Shaping a small binder against a GntR family regulator

An arginine stands on one of the helices of this target, a DNA-binding GntR family transcriptional regulator from Paraburkholderia. Its long side chain ends in a positive charge, and it lies near a stretch rich in leucine and alanine.

The target sequence: MREVLRHLETEGLVDVIARQGPVVAQLNAGQVSEIYELRGLLEANAARACAEQSTPELVRRLREIRKQIEAAFQVKDLPAVLAYTEHFYEALFEGAQRTVSLAVVKTLNARINRLRALTIATPGRSQESNREMNMMLDAIERRDGDAASSASIAHIRRTAELALAALAQRSEGAAEA

The starting design, a 66-residue minibinder: SKLTPAEMGTYIILWGFDEVDDLFKFVGKKFGVDIDDPDFEEKVRKLLIQYFKKYPILKKYIFVNR

The two are predicted to dock like this:
């Protein structure tokens, strides 16, 4: 394995492999909850700003990415779901002119990426998430900043619930191993 | 029995590996690469390189911070 690891490092995969050591941090439920609270504040602010600055082009772009997420779910392509979800939030924060906030959210997400993947993969979550995101996009389209903010908060609260449930299951599985 | 690249990437992400050896054993098992094959690591390495090229997002979700 050590020789294979060096080969992967040479071919540009080293960042993924090297992170299995001291940069892997265990998060407790309180830390996860706090990360999702911060995400909620920043994402709701971006959704409100998008609604206040809404254009047909922004709405069209966001809805197109949402359709790509739906299509990836239909073929059970989780890597594609994650990639298009990332594109969606990039477009949201850019449309909101909140690039500093986007950088912060990316840092927070890096700490919880596995939980984010598990929440998205939860049975039934794709349909829930689609409805929640469409509520946000509908609010942005009609330029309703309060409704856009509220929809974003509700979406993140639901995601946090699933993440905390996934964290509890992971801790339970690790104890049994 | 046959896994598409998308299905394999999905399993890799959901499994959540702490070590490279565990990732290699998982991928080898799913693709039917015999762990006792003298070329086991090379065969699995080639598969992983193909997935990372096709799905760069995997870099963020395999060995993720916890």
């Amino acid at each position: 394995m050590r020789e294979v690891l060096r080969h992967l490092e040479t071919e540009g995969l080293v960042d993924v492999i090297a992170r299995q050591g001291p940069v892997v941090a265990q998060l407790n439920a309180g830390q996860v909850s706090e990360i999702y609270e911060l995400r909620g504040l920043l994402e709701a602010n971006a959704a409100r700003a998008c609604a206040e600055q809404s254009t047909p082009e922004l709405v069209r772009r966001l809805r197109e990415i949402r359709k790509q997420i739906e299509a990836a779910f239909q073929v059970k392509d989780l890597p594609a779901v994650l990639a298009y979800t990332e594109h969606f939030y990039e477009a949201l924060f850019e449309g909101a002119q909140r690039t500093v906030s986007l950088a912060v959210v990316k840092t927070l997400n890096a700490r919880i990426n596995r939980l984010r993947a598990l929440t998205i993969a939860t049975p039934g979550r794709s349909q829930e998430s689609n409805r929640e995101m469409n509520m946000m996009l509908d609010a942005i389209e009609r330029r309703d900043g309060d409704a856009a903010s509220s929809a974003s908060i509700a979406h993140i609260r639901r995601t946090a619930e699933l993440a905390l449930a996934a964290l509890a299951q992971r801790s339970e599985g690790a104890a049994e191993a | 029995s046959k896994l598409t690249p998308a299905e394999m990437g999905t399993y890799i992400i959901l499994w959540g590996f702490d070590e490279v050896d565990d990732l290699f054993k998982f991928v080898g098992k799913k693709f039917g690469v015999d762990i006792d094959d003298p070329d086991f690591e090379e065969k699995v390495r080639k598969l992983l390189i193909q997935y990372f090229k096709k799905y760069p997002i995997l870099k963020k979700y395999i060995f993720v911070n916890r």

All structures and binding effects described here were predicted by computer, and none was measured in a lab. The starting design had no reliable placement on the target. Each round made one or more swaps in the working design, the best so far, and was compared with it.

Round 1 tried A6K, which was predicted to be deleterious. Neither alanine nor lysine at this spot in the binder's first helix gave a dependable complex, so there were no contacts to explain the drop. The swap was discarded.

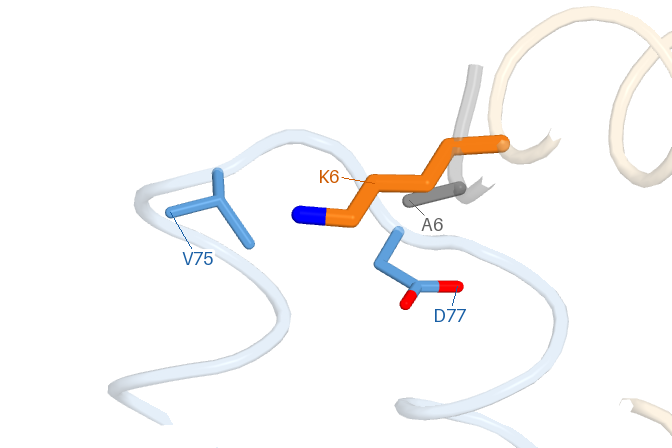
A6K near the target's Val75 and Asp77, with the old side chain in gray, the new one in orange and target residues in blue. Here and below, any dashes link polar atoms that lie close in one sampled model; a bond that most other predictions lack is treated as absent in the text.

Round 2 combined T10N and V20I, and the pair was predicted to bind more tightly. The binder now settled into a defined position. Its Asn10, in the first helix, hydrogen bonded to the backbone of the target's Lys76 and Leu78 and rested against Leu78, while its Ile20, in the second helix, touched the target's Leu5. An amide suits exposed backbone, though the credit could not be divided between the swaps. Both entered the working design.

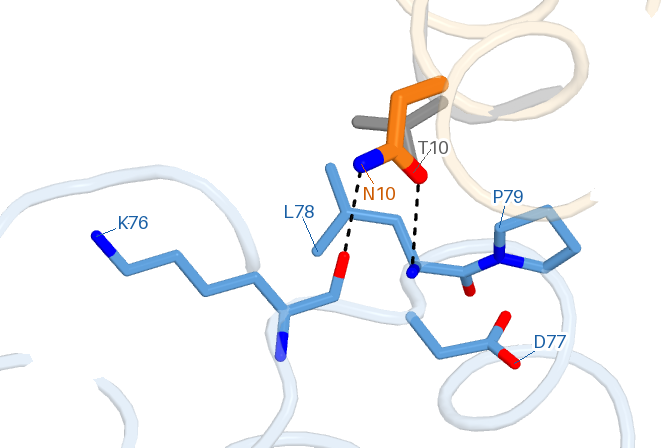
T10N beside target residues Lys76, Asp77, Leu78 and Pro79.

In round 3, N10E with Y61F was predicted to be damaging. The binder's Tyr61, in the fourth helix, had leaned on the target's Leu82 and Asn113. Phenylalanine removed its hydroxyl, and glutamate replaced the amide at position 10 with a longer, charged group. The complex became uncertain, and either swap could have been responsible.

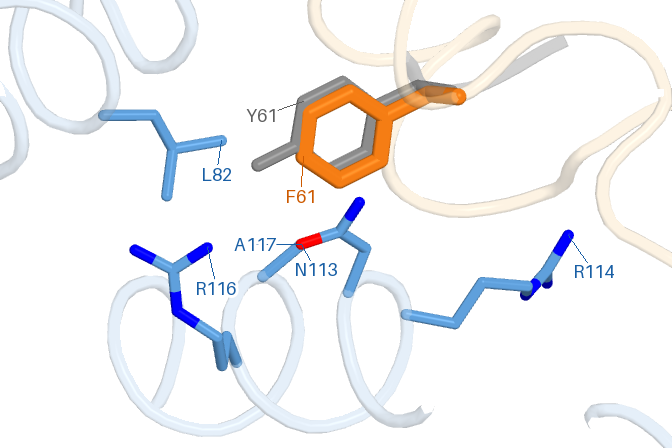
Y61F among the target's Leu82, Asn113, Arg114 and Ala117.

Round 4 brought L14M and R45T, for a design predicted to bind more weakly. The binder's Leu14, in the first helix, had met the target's Leu78 and used its backbone to hydrogen bond with the target's Arg114. The binder's Arg45, in the third helix, had hydrogen bonded to the target's His7 and lain against His7 and Leu8. No clear binding position survived the two swaps.

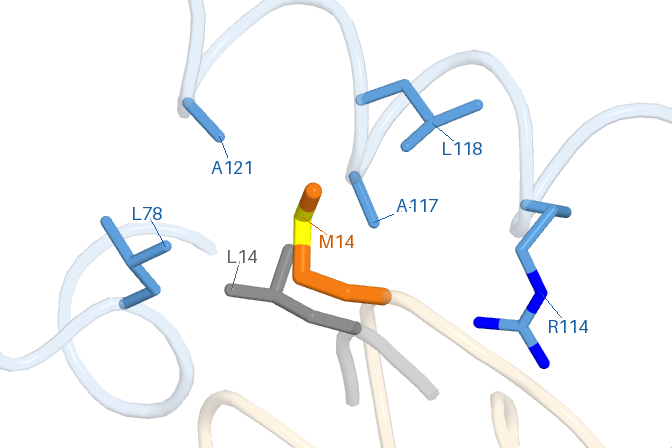
L14M facing the target's Leu78, Arg114, Ala117, Leu118 and Ala121.

R45V came alone in round 5 and was predicted to be neutral. Valine gave up the bond to the target's His7 and nestled against its Val4 and Leu8. Elsewhere, the binder's Glu41 gained a salt bridge to the target's Arg2, and the binder's Arg66 bonded to the backbone of the target's Gln20. Gains and losses apparently balanced, and the working design kept its arginine.

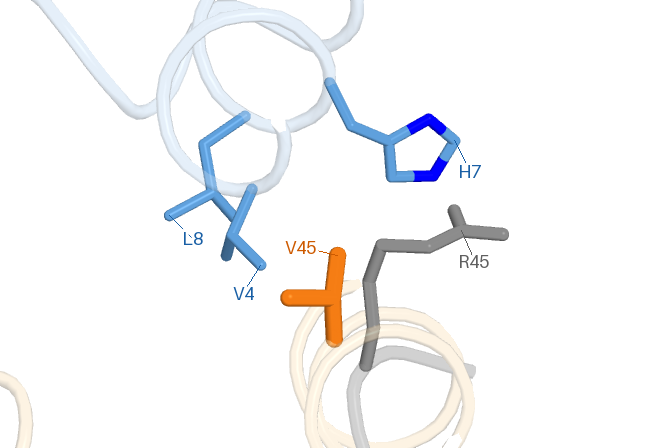
R45V next to the target's Val4, His7 and Leu8.

Round 6 grouped G9A, R45V and Q50F, a set predicted to be deleterious. The binder's Gly9 had only grazed the target's Pro79, and its Gln50 had no lasting partner. The variant could not be placed with confidence. Since R45V alone had made little difference, suspicion fell on the other swaps or on the combination.

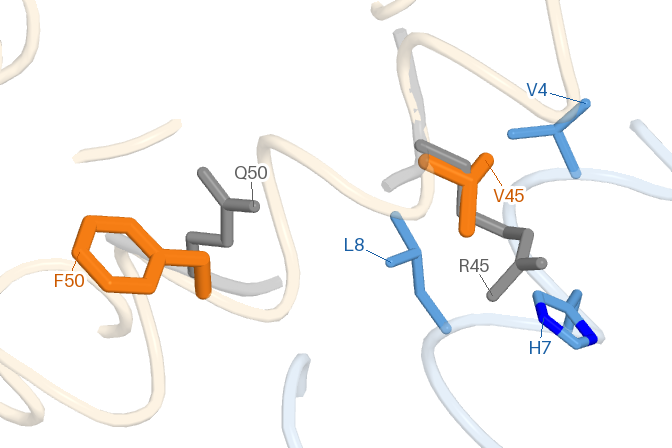
R45V and Q50F, shown with the target's Val4, His7 and Leu8.

Weaker binding was predicted for round 7, which made F52W, K53I and F63W. In the binder's third helix, Phe52 had covered the target's Leu13 and Lys53 had brushed it. The binder's Phe63, in the tail loop, had sat against the target's Ile17 and Gln20. Tryptophan may have been too bulky at either site, but the variant had no settled position in which to check.

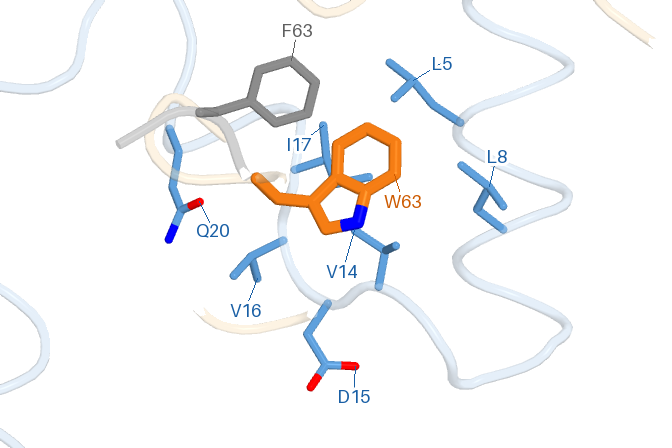
F63W, laid onto the earlier design's pose, near the target's Val16, Ile17 and Gln20.

Round 8 paired L14I with V64I and was predicted to be damaging. The binder's Leu14 had contacted the target's Leu78, and its Val64 had lain along the target's Arg114. Isoleucine branches closer to the backbone than leucine and is a carbon larger than valine. Modest as these changes were, together they left the complex poorly defined.

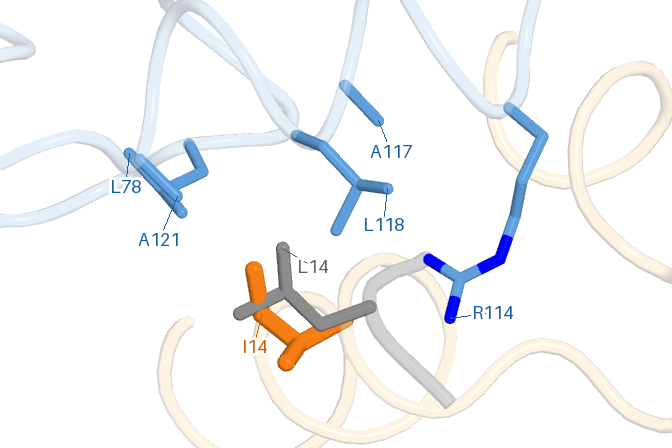
L14I near the target's Leu78, Arg114 and Leu118.

Y55V and N65W, in round 9, were predicted to weaken binding. From a binder loop, Tyr55 had hydrogen bonded to the target's Asp77 and pressed on Asp77 and Pro79. Valine offers neither that reach nor a hydroxyl. The binder's Asn65 had only skimmed the target's Val24 and Arg170. With both replaced, no dependable complex emerged.

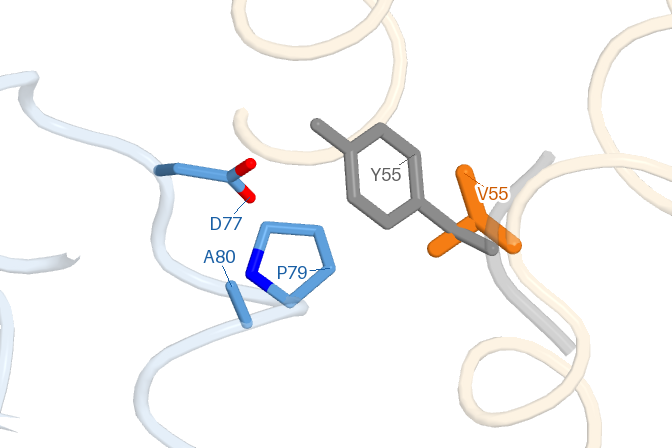
Y55V beside the target's Asp77, Pro79 and Ala80.

Round 10 tested K53S with N65K, and the prediction was again deleterious. Both binder residues had been marginal, with Lys53 just reaching the target's Leu13 and Asn65 its Val24 and Arg170. Such faint contacts did not explain why the variant lost its defined position.

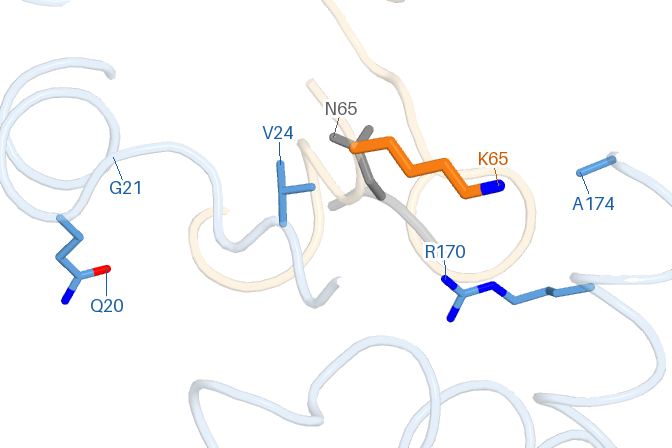
N65K near the target's Gln20, Val24 and Arg170.

Round 11 made the single swap Y55F, predicted to bind more weakly. The ring remained, but the hydroxyl that could bond to the target's Asp77 was gone, and the placement became unreliable. That hydrogen bond probably helped hold this version of the binder, which would also fit the result with valine.

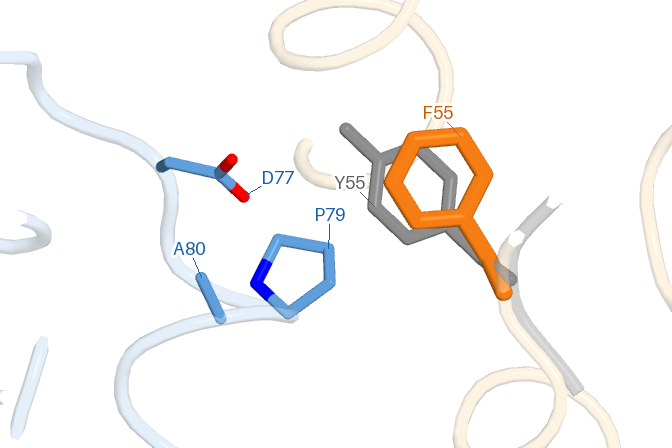
Y55F with target residues Asp77, Pro79 and Ala80.

N10D, in round 12, was predicted to be severely damaging, and no convincing complex remained. Aspartate is almost the same shape as asparagine, but it cannot donate a hydrogen bond to backbone carbonyls around the target's Lys76 and Leu78. It also brings a negative charge near the target's Asp77. The same reasoning could apply to the earlier glutamate.

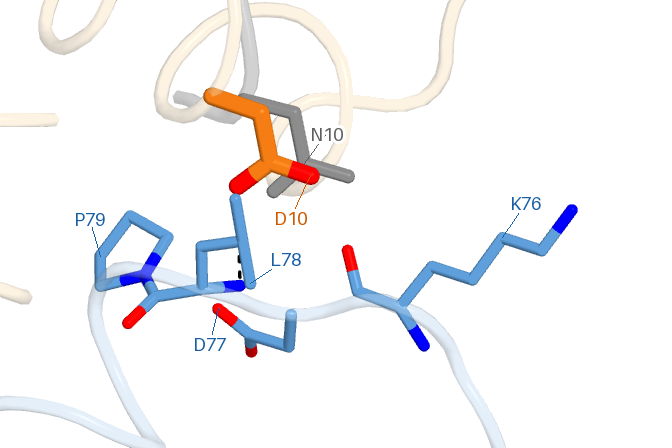
N10D beside the target's Lys76, Asp77 and Leu78.

Round 13 introduced T4S, W15R and K30N, together predicted to be advantageous. Binder positions 4 and 30 had no steady contact before or after. The backbone of the binder's Trp15 had bonded to the target's Arg114, which the new Arg15 only brushed. The whole binder shifted, so that the backbones of its Ile12 and Tyr61 bonded to Arg114 and that of its Leu14 let go. Its Ala6 and Tyr55 lost their hold on the target's Asp77. The new seating may explain the gain, though no single swap could be credited. All three were carried forward.

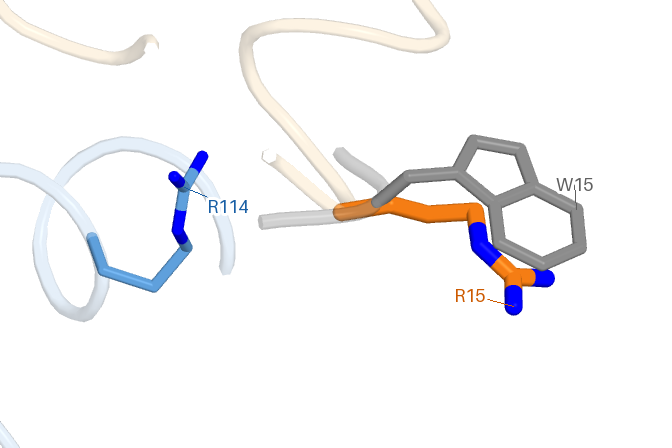
W15R next to the target's Arg114.

Round 14 put A6V together with R45V, and tighter binding was predicted. The binder's Ala6 had by now no stable partner, whereas Val6 reached the target's Asp77. The binder's Arg45 had moved onto the target's Glu9 and Thr10, and Val45 met the target's Val4 instead. The binder shifted again, bringing its Lys59 against the target's Leu13. Compact nonpolar side chains seemed to suit this arrangement, and both swaps were kept.

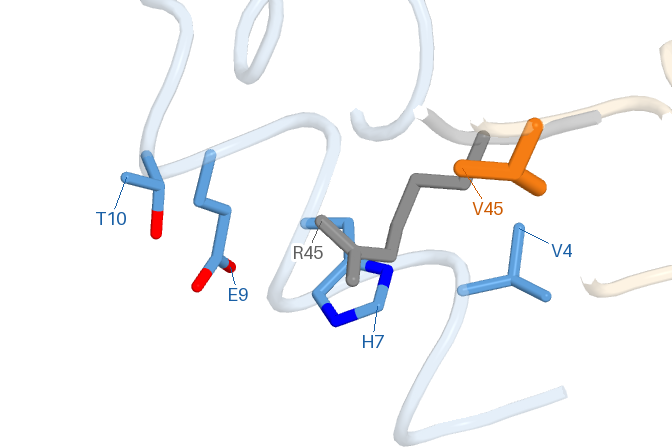
R45V with the target's Val4, His7, Glu9 and Thr10.

With L14F in round 15, the design was predicted to bind far more weakly. Phenylalanine kept leucine's contacts with the target's Leu78 and Leu118 and added its Ala121. However, the binder's Arg15 lost a backbone bond it had by then formed with the target's Arg114, and the binder's Tyr61 left the target's Ala117. The rigid ring may have fitted poorly enough to disturb its neighbors.

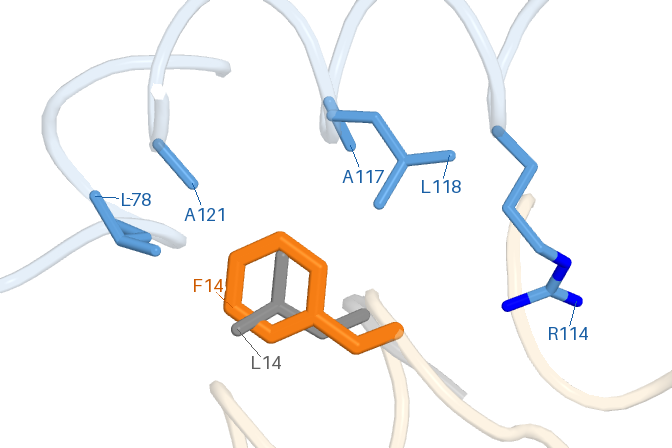
L14F against the target's Leu78, Leu118 and Ala121.

Round 16 tried G9A by itself, and it was predicted to be beneficial. Where glycine had hardly reached the target's Pro79, alanine's methyl group sat against it, and the binder's Tyr55 gained contact with that proline too. The binder's Ile13 and Ile57 lost touch with the target's Ala117 and Ala83, respectively, and its Arg15 lost the backbone bond to the target's Arg114. Filling a small gap, perhaps helped by alanine's preference for helices, apparently outweighed those losses. The swap joined the working design. It had also been in the weaker set of round 6, so its partners or the earlier background probably mattered there.

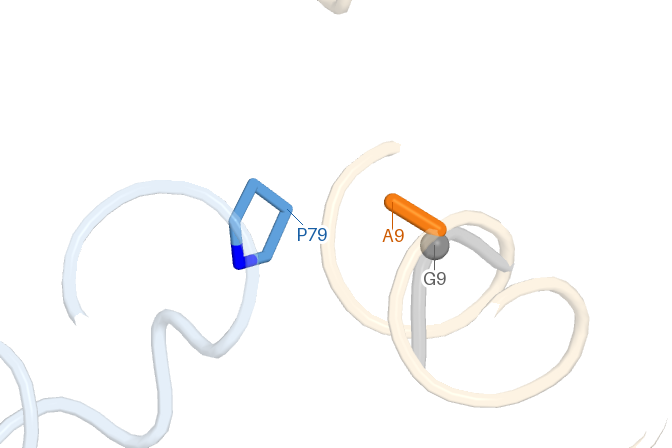
G9A beside the target's Pro79.

Round 17 combined L14Y and I20T, which were predicted to be strongly deleterious. The binder's Leu14 had touched the target's Leu78, Ala117, Leu118 and Ala121, and tyrosine kept only the last two. The binder's Ile20 had lain on the target's Ile17 and Gln20. Threonine kept Ile17 and bonded to the backbone of the target's Val16, while the binder's Arg66 lost its bond to the backbone of the target's Arg19. The phenylalanine result made the ring at position 14 a likely culprit, but threonine may have contributed.

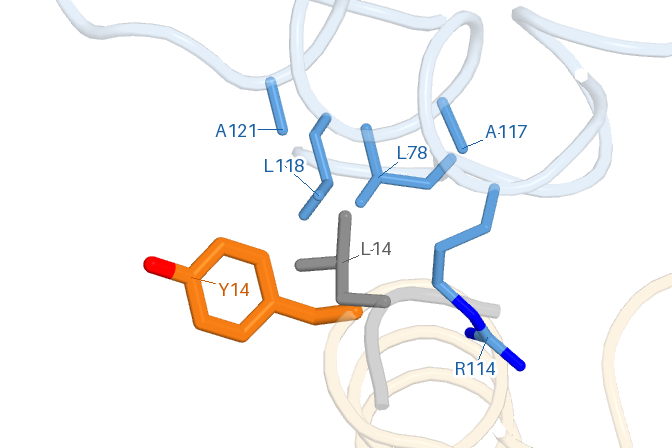
L14Y facing the target's Leu78, Ala117, Leu118 and Ala121.

The best design was the one from round 16, carrying T4S, A6V, G9A, T10N, W15R, V20I, K30N and R45V. It had a confidently modelled interface and was predicted to bind far more tightly than the start.

Its sequence: SKLSPVEMANYIILRGFDEIDDLFKFVGKNFGVDIDDPDFEEKVVKLLIQYFKKYPILKKYIFVNR

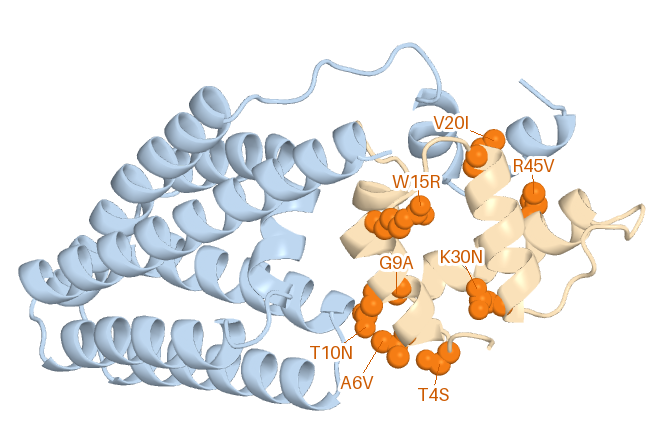
The final complex, with the target in pale blue, the binder in pale orange and side chains that differ from the start as orange spheres.

The predictions favored a binder whose first helix fitted closely against the target's Lys76 to Pro79. That meant a neutral amide at binder position 10, alanine at 9 against the proline, and leucine at 14 among the target's Leu78, Ala117, Leu118 and Ala121. The target's Arg114 was held by the backbone of binder residues 12, 13, 61 and 63, so their placement appeared to matter.

Around that center, the favored design was largely nonpolar. Its Ile13, Ile57 and Tyr61 covered the target's Leu82, its Val45 met the target's Val4 and Leu8, its Phe52 met the target's Leu13, and its Ile20 and Phe63 shared the target's Ile17. Polar links came from its Glu41 to the target's Arg2 and from its Arg66 to the backbone of the target's Arg19 and Gly21. Tyrosine was preferred at binder position 55, at least while it bonded to the target's Asp77. The clearest things to avoid, by these predictions, were an acid at binder position 10 and an aromatic ring at 14.